Substitutions in a nanobody designed against a RelE/ParE family toxin

The starting design was a 114-residue nanobody modelled against a type II toxin-antitoxin system RelE/ParE family toxin from Pseudomonadota. It sat across the toxin's N-terminal strand and the helices that follow. All structures and outcomes described here are model predictions, and experiments might show different effects on binding.

Target sequence: MKNFKFINKQSHKEFKTLPETIRIRFANDLNAICQNKAPFSKFKHLKESVGIGAIELIENGRPAFRTIYVAKFQNTVFILHSFTKTTNGVDKKAMAIAKKRYKLISLV

Starting design: QVQLQESGGGLVQAGGSLRLSCAASGSDFELSSVGWYRQAPGKQREFVAISFAGVAVYAGSVKGRFTISRDNAKNTVYLQMNSLEPEDTAVYYCNVNDLINGYWGQGTQVTVSA

This is the structural model for those sequences.
Amino acid sequence: MKNFKFINKQSHKEFKTLPETIRIRFANDLNAICQNKAPFSKFKHLKESVGIGAIELIENGRPAFRTIYVAKFQNTVFILHSFTKTTNGVDKKAMAIAKKRYKLISLV
Amino acid sequence: QVQLQESGGGLVQAGGSLRLSCAASGSDFELSSVGWYRQAPGKQREFVAISFAGVAVYAGSVKGRFTISRDNAKNTVYLQMNSLEPEDTAVYYCNVNDLINGYWGQGTQVTVSA
């Protein structure tokens, strides 16, 4: 059983700005992941754009929402970046933010 | 140097209620994920409830009976336990995960008699 934490204050603020229904859905996904179960939402591996073990949770709609986490560690799931999807295809700005924060894990 | 002080455990009859409290000394409680876990004798520690980023998630076995809440001004998390059953008998542990570290309390015993 893992626990989770936000990588920094900005990651926490981003998640908290998501609509409440989306926060609940992603929270249930993250709790399942901490219990070594699959998330309920759709997801996408981000190995090349962010790093090994990085995964994007997907809530499509108008607007669409994303949260990026890393669950490869034994005891901790790190929440890196949460955002509203404003583009079709890859959101390069969001991936760059998540990649920079992915590197912070080794520093904490 | 973060310390967790749990309280509110005890003996209660089935159908009764208890309110657990966990006071944390620490700097970033608002940014923390805070939760309750429990361990019955001879069993593994299991998830009960967690509060983070303005939402709460519950284990299926306690949903509808237990409520987690928090008071960030007092650095305190609560677990209101209603409709208690003998199966809820366990040591209840507080867990706080700030941006840097995770912390566990020493536990408080909850015993539910038939």
């Amino acid at each position: 059983m893992k626990n989770f934490k936000f990588i920094n204050k900005q990651s926490h603020k981003e998640f908290k700005t998501l609509p409440e229904t989306i926060r609940i859905r992603f929270a249930n996904d993250l709790n399942a992941i901490c219990q070594n179960k699959a998330p309920f939402s759709k997801f996408k591996h981000l190995k090349e754009s962010v790093g090994i073990g990085a995964i994007e949770l997907i809530e499509n709609g108008r607007p669409a929402f994303r949260t990026i986490y890393v669950a490869k560690f034994q005891n901790t799931v790190f929440i890196l970046h949460s955002f509203t999807k404003t583009t079709n295809g890859v959101d390069k700005k969001a991936m760059a933010i998540a990649k920079k924060r992915y590197k912070l894990i080794s520093l904490v | 140097q973060v310390q967790l002080q749990e309280s509110g455990g005890g003996l209660v009859q089935a159908g009764g209620s208890l309110r657990l409290s966990c006071a944390a000394s620490g700097s970033d409680f608002e940014l923390s994920s805070v939760g309750w876990y429990r361990q019955a004798p001879g069993k593994q520690r299991e998830f009960v409830a967690i509060s983070f980023a303005g939402v709460a998630v519950y284990a299926g076995s306690v949903k509808g009976r237990f409520t987690i809440s928090r008071d960030n001004a007092k650095n305190t998390v609560y677990l209101q336990m209603n409709s208690l059953e003998p199966e809820d008998t366990a040591v209840y542990y507080c867990n706080v995960n700030d941006l840097i570290n995770g912390y566990w309390g020493q536990g408080t015993q909850v015993t539910v008699s038939a």

Residues are numbered sequentially along each chain, not by an antibody scheme. CDR2 covered a largely hydrophobic patch, with binder I50, F52 and A53 sharing target F4, F6 and F15, and binder V55 and V57 lying along target R23, I24, A27 and N31. In CDR1, L31 rested on target K9 and H12, and S33 hydrogen-bonded to the backbone of target F4. CDR3 followed the target from N3 to K9, while framework Y37 and F47 met target M1 and N31, respectively.

Each mutant carried one or two substitutions in the binder and was compared with the template, meaning the best design up to that point.

1. F52→P + V57→H was strongly disfavored by the calculation. In the template, F52 lay against target F4, F6, F15 and A27, and V57 against target A27 and N31. The mutant could not be placed reliably on the toxin. Proline may have distorted CDR2, or the larger, more polar histidine may have fitted poorly against the helix.

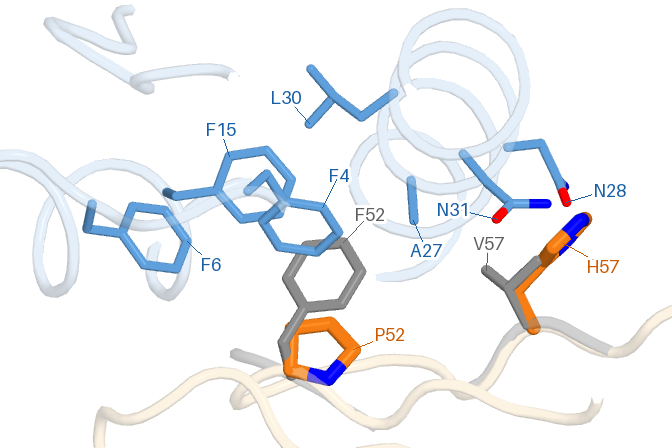
F52→P + V57→H laid onto the template's pose, with old side chains in gray, new ones in orange and target residues, including F4, F6, F15 and A27, in blue. The close-ups each come from a single predicted structure, whose polar contacts are dashed; only those that persist from model to model count as bonds in the text.

2. L31→V + N101→G was predicted to boost binding and became the template. The shorter V31 kept the contact with target H12 but released target K9, which formed a salt bridge with binder D28. Position 101 only grazed target K5 before and after. The backbone of binder L99 gained a hydrogen bond to target K5, while binder A53 lost contact with target F6. The new polar contacts may explain the gain, but neither substitution was tested alone.

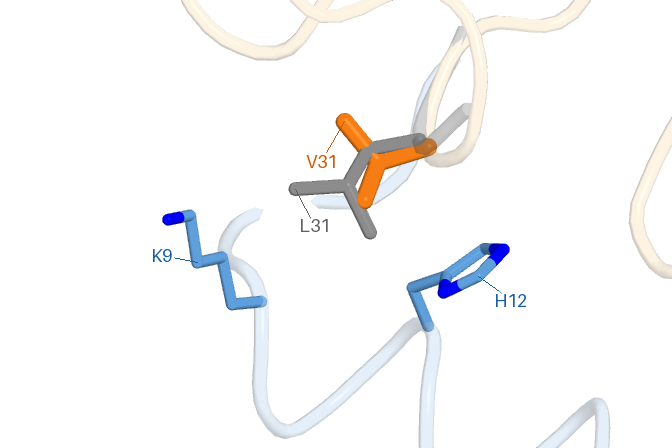
L31→V beside target K9 and H12.

3. With E30→F + S33→L, predicted affinity decreased sharply. E30 had formed a salt bridge with target K16, whereas F30 merely brushed target H12. L33 still lay against target F4 but lacked serine's hydrogen bond to its backbone. Binder V31 and L99 also lost their packing on target H12 and F6, respectively. Trading polar interactions for hydrophobic bulk plausibly contributed to the loss.

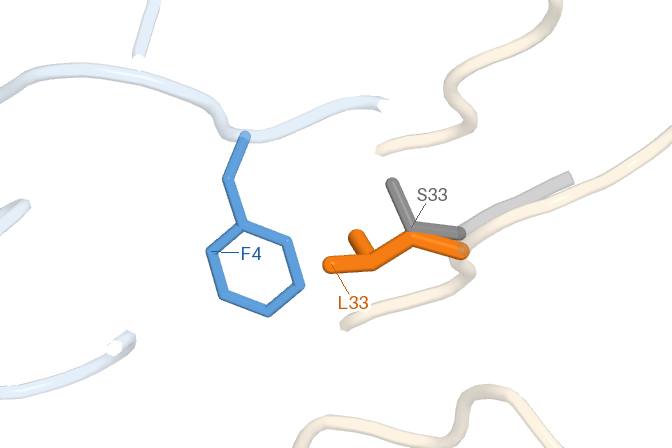
S33→L beside target F4.

4. F52→L + N95→S was predicted to be neutral and was not retained. L52 kept target F4 and A27 but no longer reached target F6 or F15, and binder A53 gained contact with target K16. Position 95 remained at the margin of target N3. The result suggested that an aromatic ring at position 52 was dispensable.

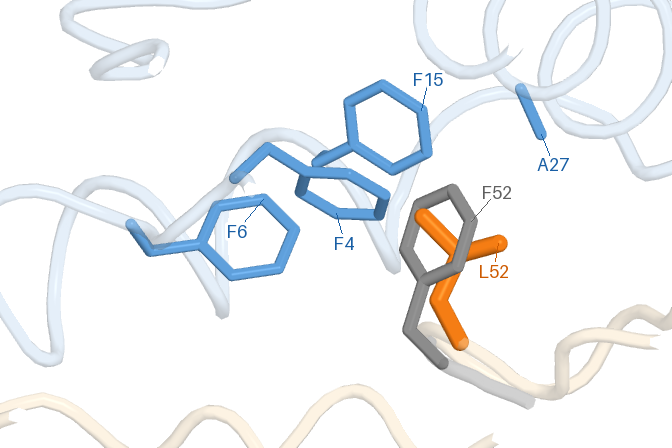
F52→L among target F4, F6, F15 and A27.

5. N95→D + N97→P caused the modelled interface to deteriorate. D95 turned a glancing contact with target N3 into a hydrogen bond, but P97 lost asparagine's packing on that residue. CDR1 gained backbone hydrogen bonds to target F4 and F6, and binder D28 switched its salt bridge from target K9 to K5. These gains apparently failed to offset the losses, which included the bond from binder L99 to target K5 and the contact of binder F52 with target A27.

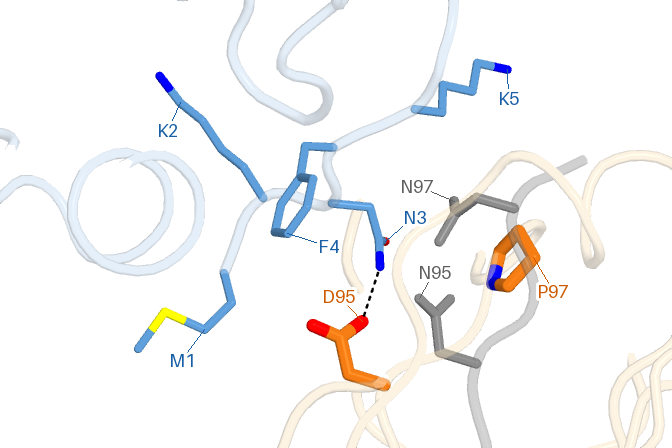
N95→D + N97→P alongside target M1 through K5.

6. D98→V was predicted to diminish binding. Both residues made only marginal contact with target K5, yet binder L99 and I100 lost their backbone hydrogen bonds to it. The effect was probably indirect, with the β-branched valine altering the CDR3 shape that presented those backbone groups.

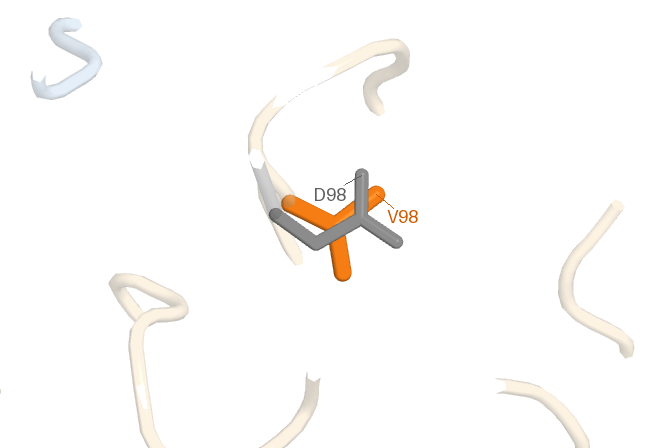
D98→V, with no target residue close enough to be drawn.

7. For S33→W + I100→E, the predicted effect was deleterious. W33 reached beyond target F4 to target L30 and N31 but gave up serine's hydrogen bond, and binder I50 shifted from target F4 to N31. E100 lost the backbone hydrogen bond to target K5 and formed no salt bridge, despite its complementary charge. Either lost bond could have outweighed the wider packing.

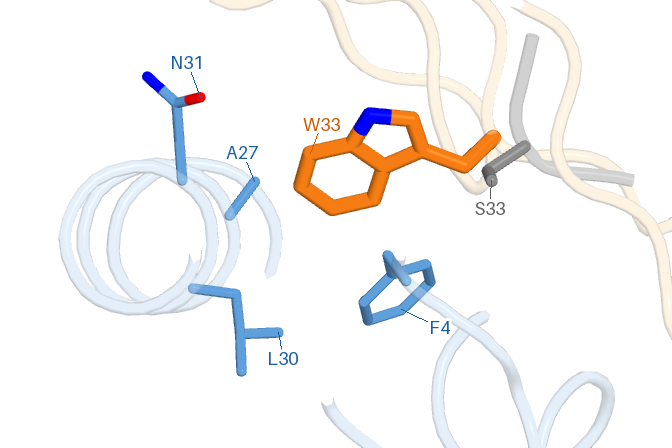
S33→W with target F4, A27, L30 and N31.

8. G54→L left predicted affinity essentially unchanged, and the template was kept. Glycine had scarcely reached target R23, whereas leucine lay against target K16 and R23, and binder V55 added a contact with target A27. Packing on these long, flexible, charged side chains may have offered little benefit.

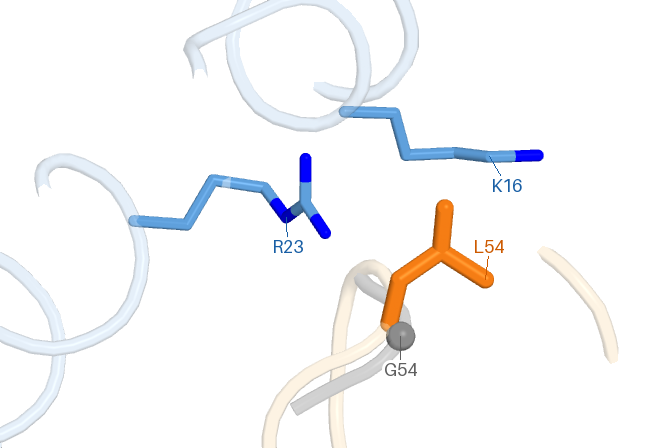
G54→L near target K16 and R23.

9. F52→V was favored by the calculation and was carried forward. Valine retained target F4 and F6 while giving up target F15 and A27. Binder I50 gained contact with target N31, A53 with target K16, and N95 hydrogen-bonded to target N3, although the salt bridge from binder D28 to target K9 was lost. A compact hydrophobic residue may have let its neighbors settle closer. Leucine, which is intermediate in size, had been neutral when paired with N95→S.

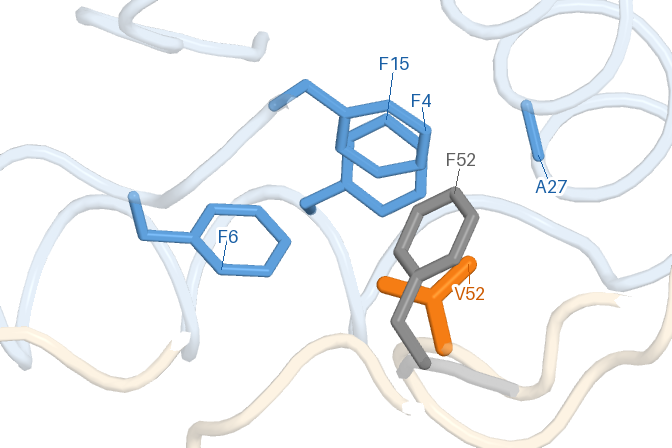
F52→V among target F4, F6, F15 and A27.

10. D28→A + V55→F was predicted to be highly deleterious and yielded no dependable binding pose. In this template D28 only skimmed target K9, while V55 sat against target R23 and I24. Crowding of that helix by phenylalanine was a plausible cause, although removal of the acidic group may also have mattered.

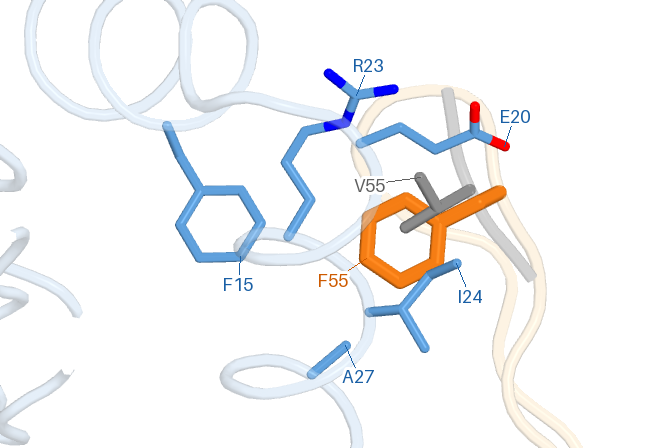
V55→F with target F15, E20, R23, I24 and A27.

11. V52→F + A53→W greatly decreased predicted affinity, leaving the binder's placement uncertain. A53 had fitted against target F15 and K16, with its backbone hydrogen-bonded to target R23. There may have been no room for tryptophan, particularly beside the restored phenylalanine.

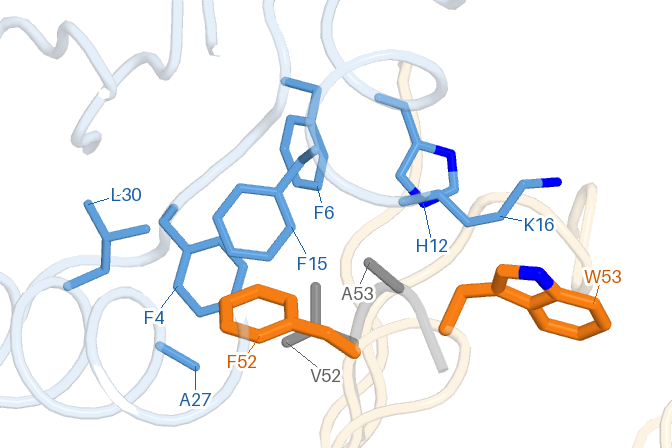
V52→F + A53→W with target residues including F4, F6, F15 and K16.

12. With S32→A + S33→P, the modelled interface improved, and this mutant became the template. Position 32 made no stable target contact in either form. S33 by now only rested on target F4, without its earlier hydrogen bond, whereas P33 spanned target F4, K5 and F6. Binder D28 regained its salt bridge with target K9, and the backbone of binder D98 bonded to target K5. Proline's compact ring may have suited the strand better than leucine or tryptophan, though none of these was tested alone.

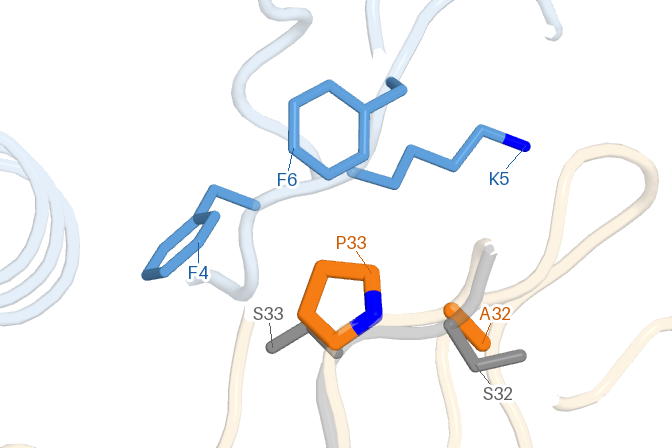
S32→A + S33→P alongside target F4, K5 and F6.

13. V52→F + L99→G was predicted to diminish binding severely. F52 again extended to target F15 and A27, but G99 lost leucine's packing on target F6, N8 and K9 and its backbone hydrogen bond to target K5. Binder P33 also lost target K5 and F6, and Y37 lost a hydrogen bond to target N3. New contacts from binder V57 and N97 did not compensate. Removing the leucine probably added to the cost of reversing a favorable substitution.

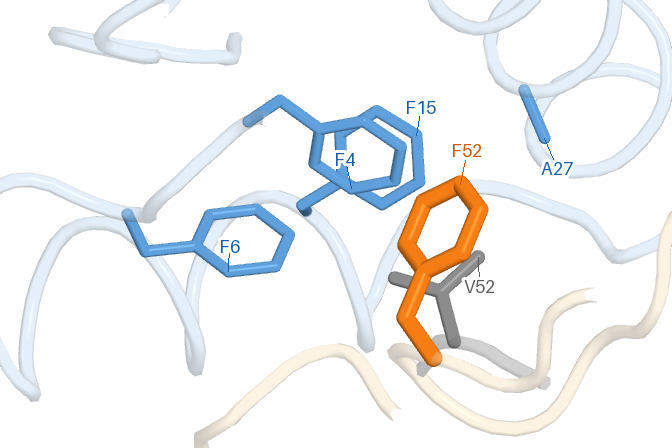
V52→F among target F4, F6, F15 and A27.

14. D28→E + V55→H was heavily disfavored by the calculation, which found no convincing pose. D28 had paired with target K9, and V55 had rested on target R23 and I24. Because glutamate preserved the charge, and mutant 10 had also placed a ring at position 55, histidine was the likelier cause, though this remained an inference.

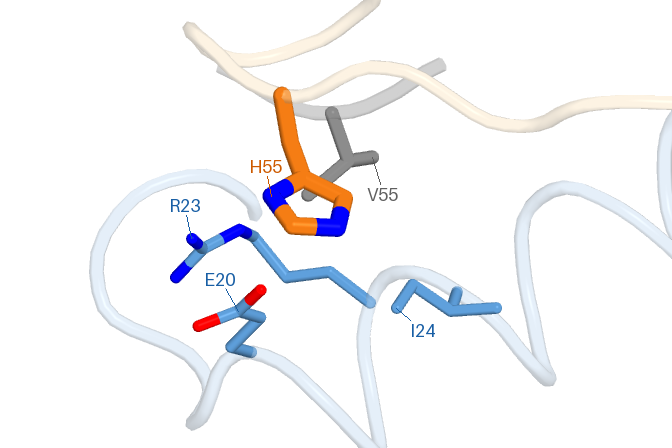
V55→H near target E20, R23 and I24.

15. After V57→F + G101→P, the modelled interface deteriorated markedly, and no reliable complex was obtained. V57 had fitted against target I24, A27 and N28, while G101 hardly met target K5. Phenylalanine may have crowded the helix, or proline may have restricted the CDR3 backbone.

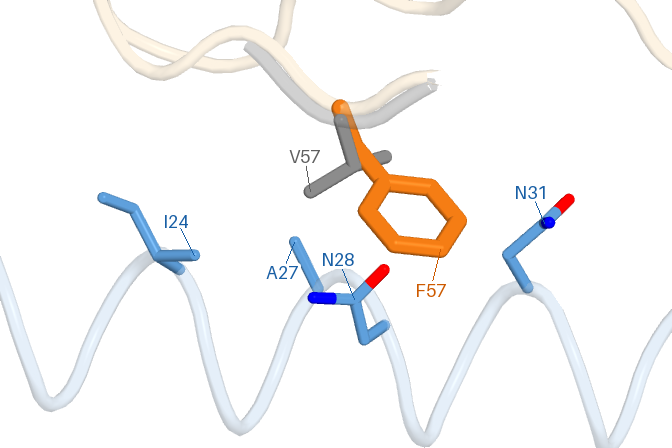
V57→F laid onto the template's pose, with target I24, A27, N28 and N31.

16. E30→Y + G101→R had no appreciable effect on predicted affinity and was not adopted. In this template E30 only grazed target H12 and K16, so tyrosine gained packing on target H12 without sacrificing a salt bridge, unlike phenylalanine in mutant 3. R101, like glycine, had minimal contact with target K5. Both positions appeared peripheral.

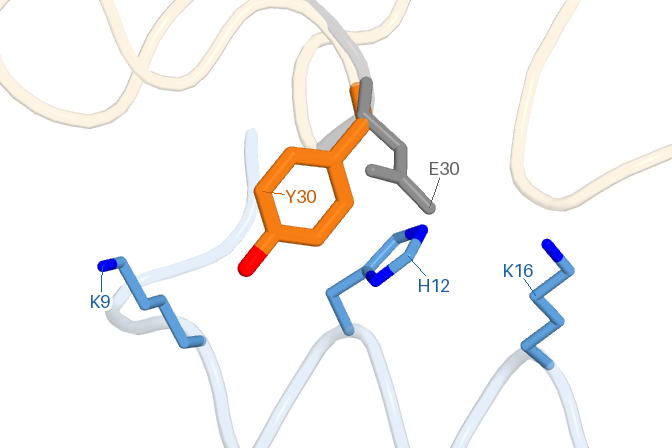
E30→Y near target K9, H12 and K16.

17. A53→R + N95→H produced a large decrease in predicted affinity, with no well-defined pose. The template had A53 against target F15 and K16, and N95 hydrogen-bonded to target N3. Arginine would bring bulk and positive charge near target K16 and R23, and histidine might disrupt the hydrogen bond. Their effects could not be separated.

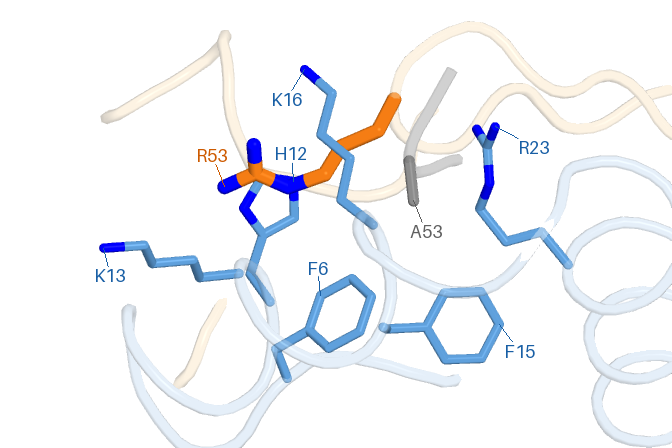
A53→R laid onto the template's pose, with target residues including F15, K16 and R23.

The best design overall was mutant 12, which carried L31→V + S32→A + S33→P + F52→V + N101→G relative to the start. Its predicted binding was far better than that of the starting design, and its interface was modelled with confidence.

Final design: QVQLQESGGGLVQAGGSLRLSCAASGSDFEVAPVGWYRQAPGKQREFVAISVAGVAVYAGSVKGRFTISRDNAKNTVYLQMNSLEPEDTAVYYCNVNDLIGGYWGQGTQVTVSA

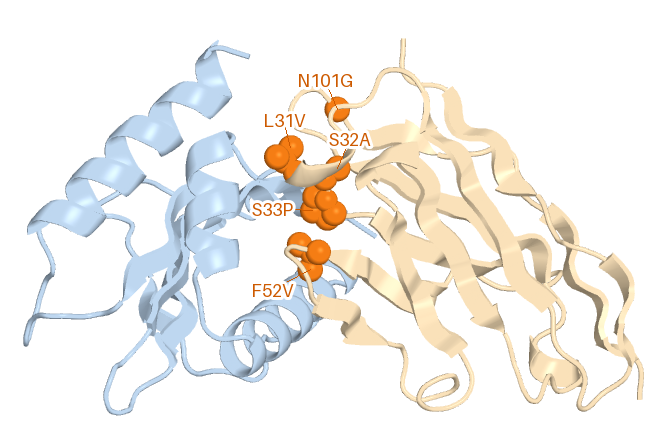
The final complex, with the target in pale blue, the binder in pale orange and side chains that differ from the start as orange spheres.

Against this target, the predictions favored compact hydrophobic side chains over the patch formed by target F4, F6 and F15 and along the adjoining helix. Binder I50, V52, A53, V55 and V57 filled that role. The clearest evidence came from position 52, where valine outperformed phenylalanine despite reaching less of the target. Every mutant with a bulky residue at position 53, 55 or 57 fared much worse, although each carried a second substitution.

Along the target's N-terminal strand, the predictions favored close packing and backbone hydrogen bonds. Binder P33, introduced with A32, lay along the strand, and the hydrophobic L99 covered target F6, N8 and K9. The backbone of binder residues 98 to 100 bonded to target K5. At the edges, binder Y37 and N95 offered polar groups to target N3, the acidic D28 paired with target K9, and the small V31 met target H12. Larger side chains at binder positions 30, 54 and 101 could be tolerated but brought no predicted gain. The calculations argued against adding bulk at the closely packed CDR2 positions or at position 33, stripping the side chain from position 99, and making CDR3 substitutions that disturb its backbone bonds to target K5.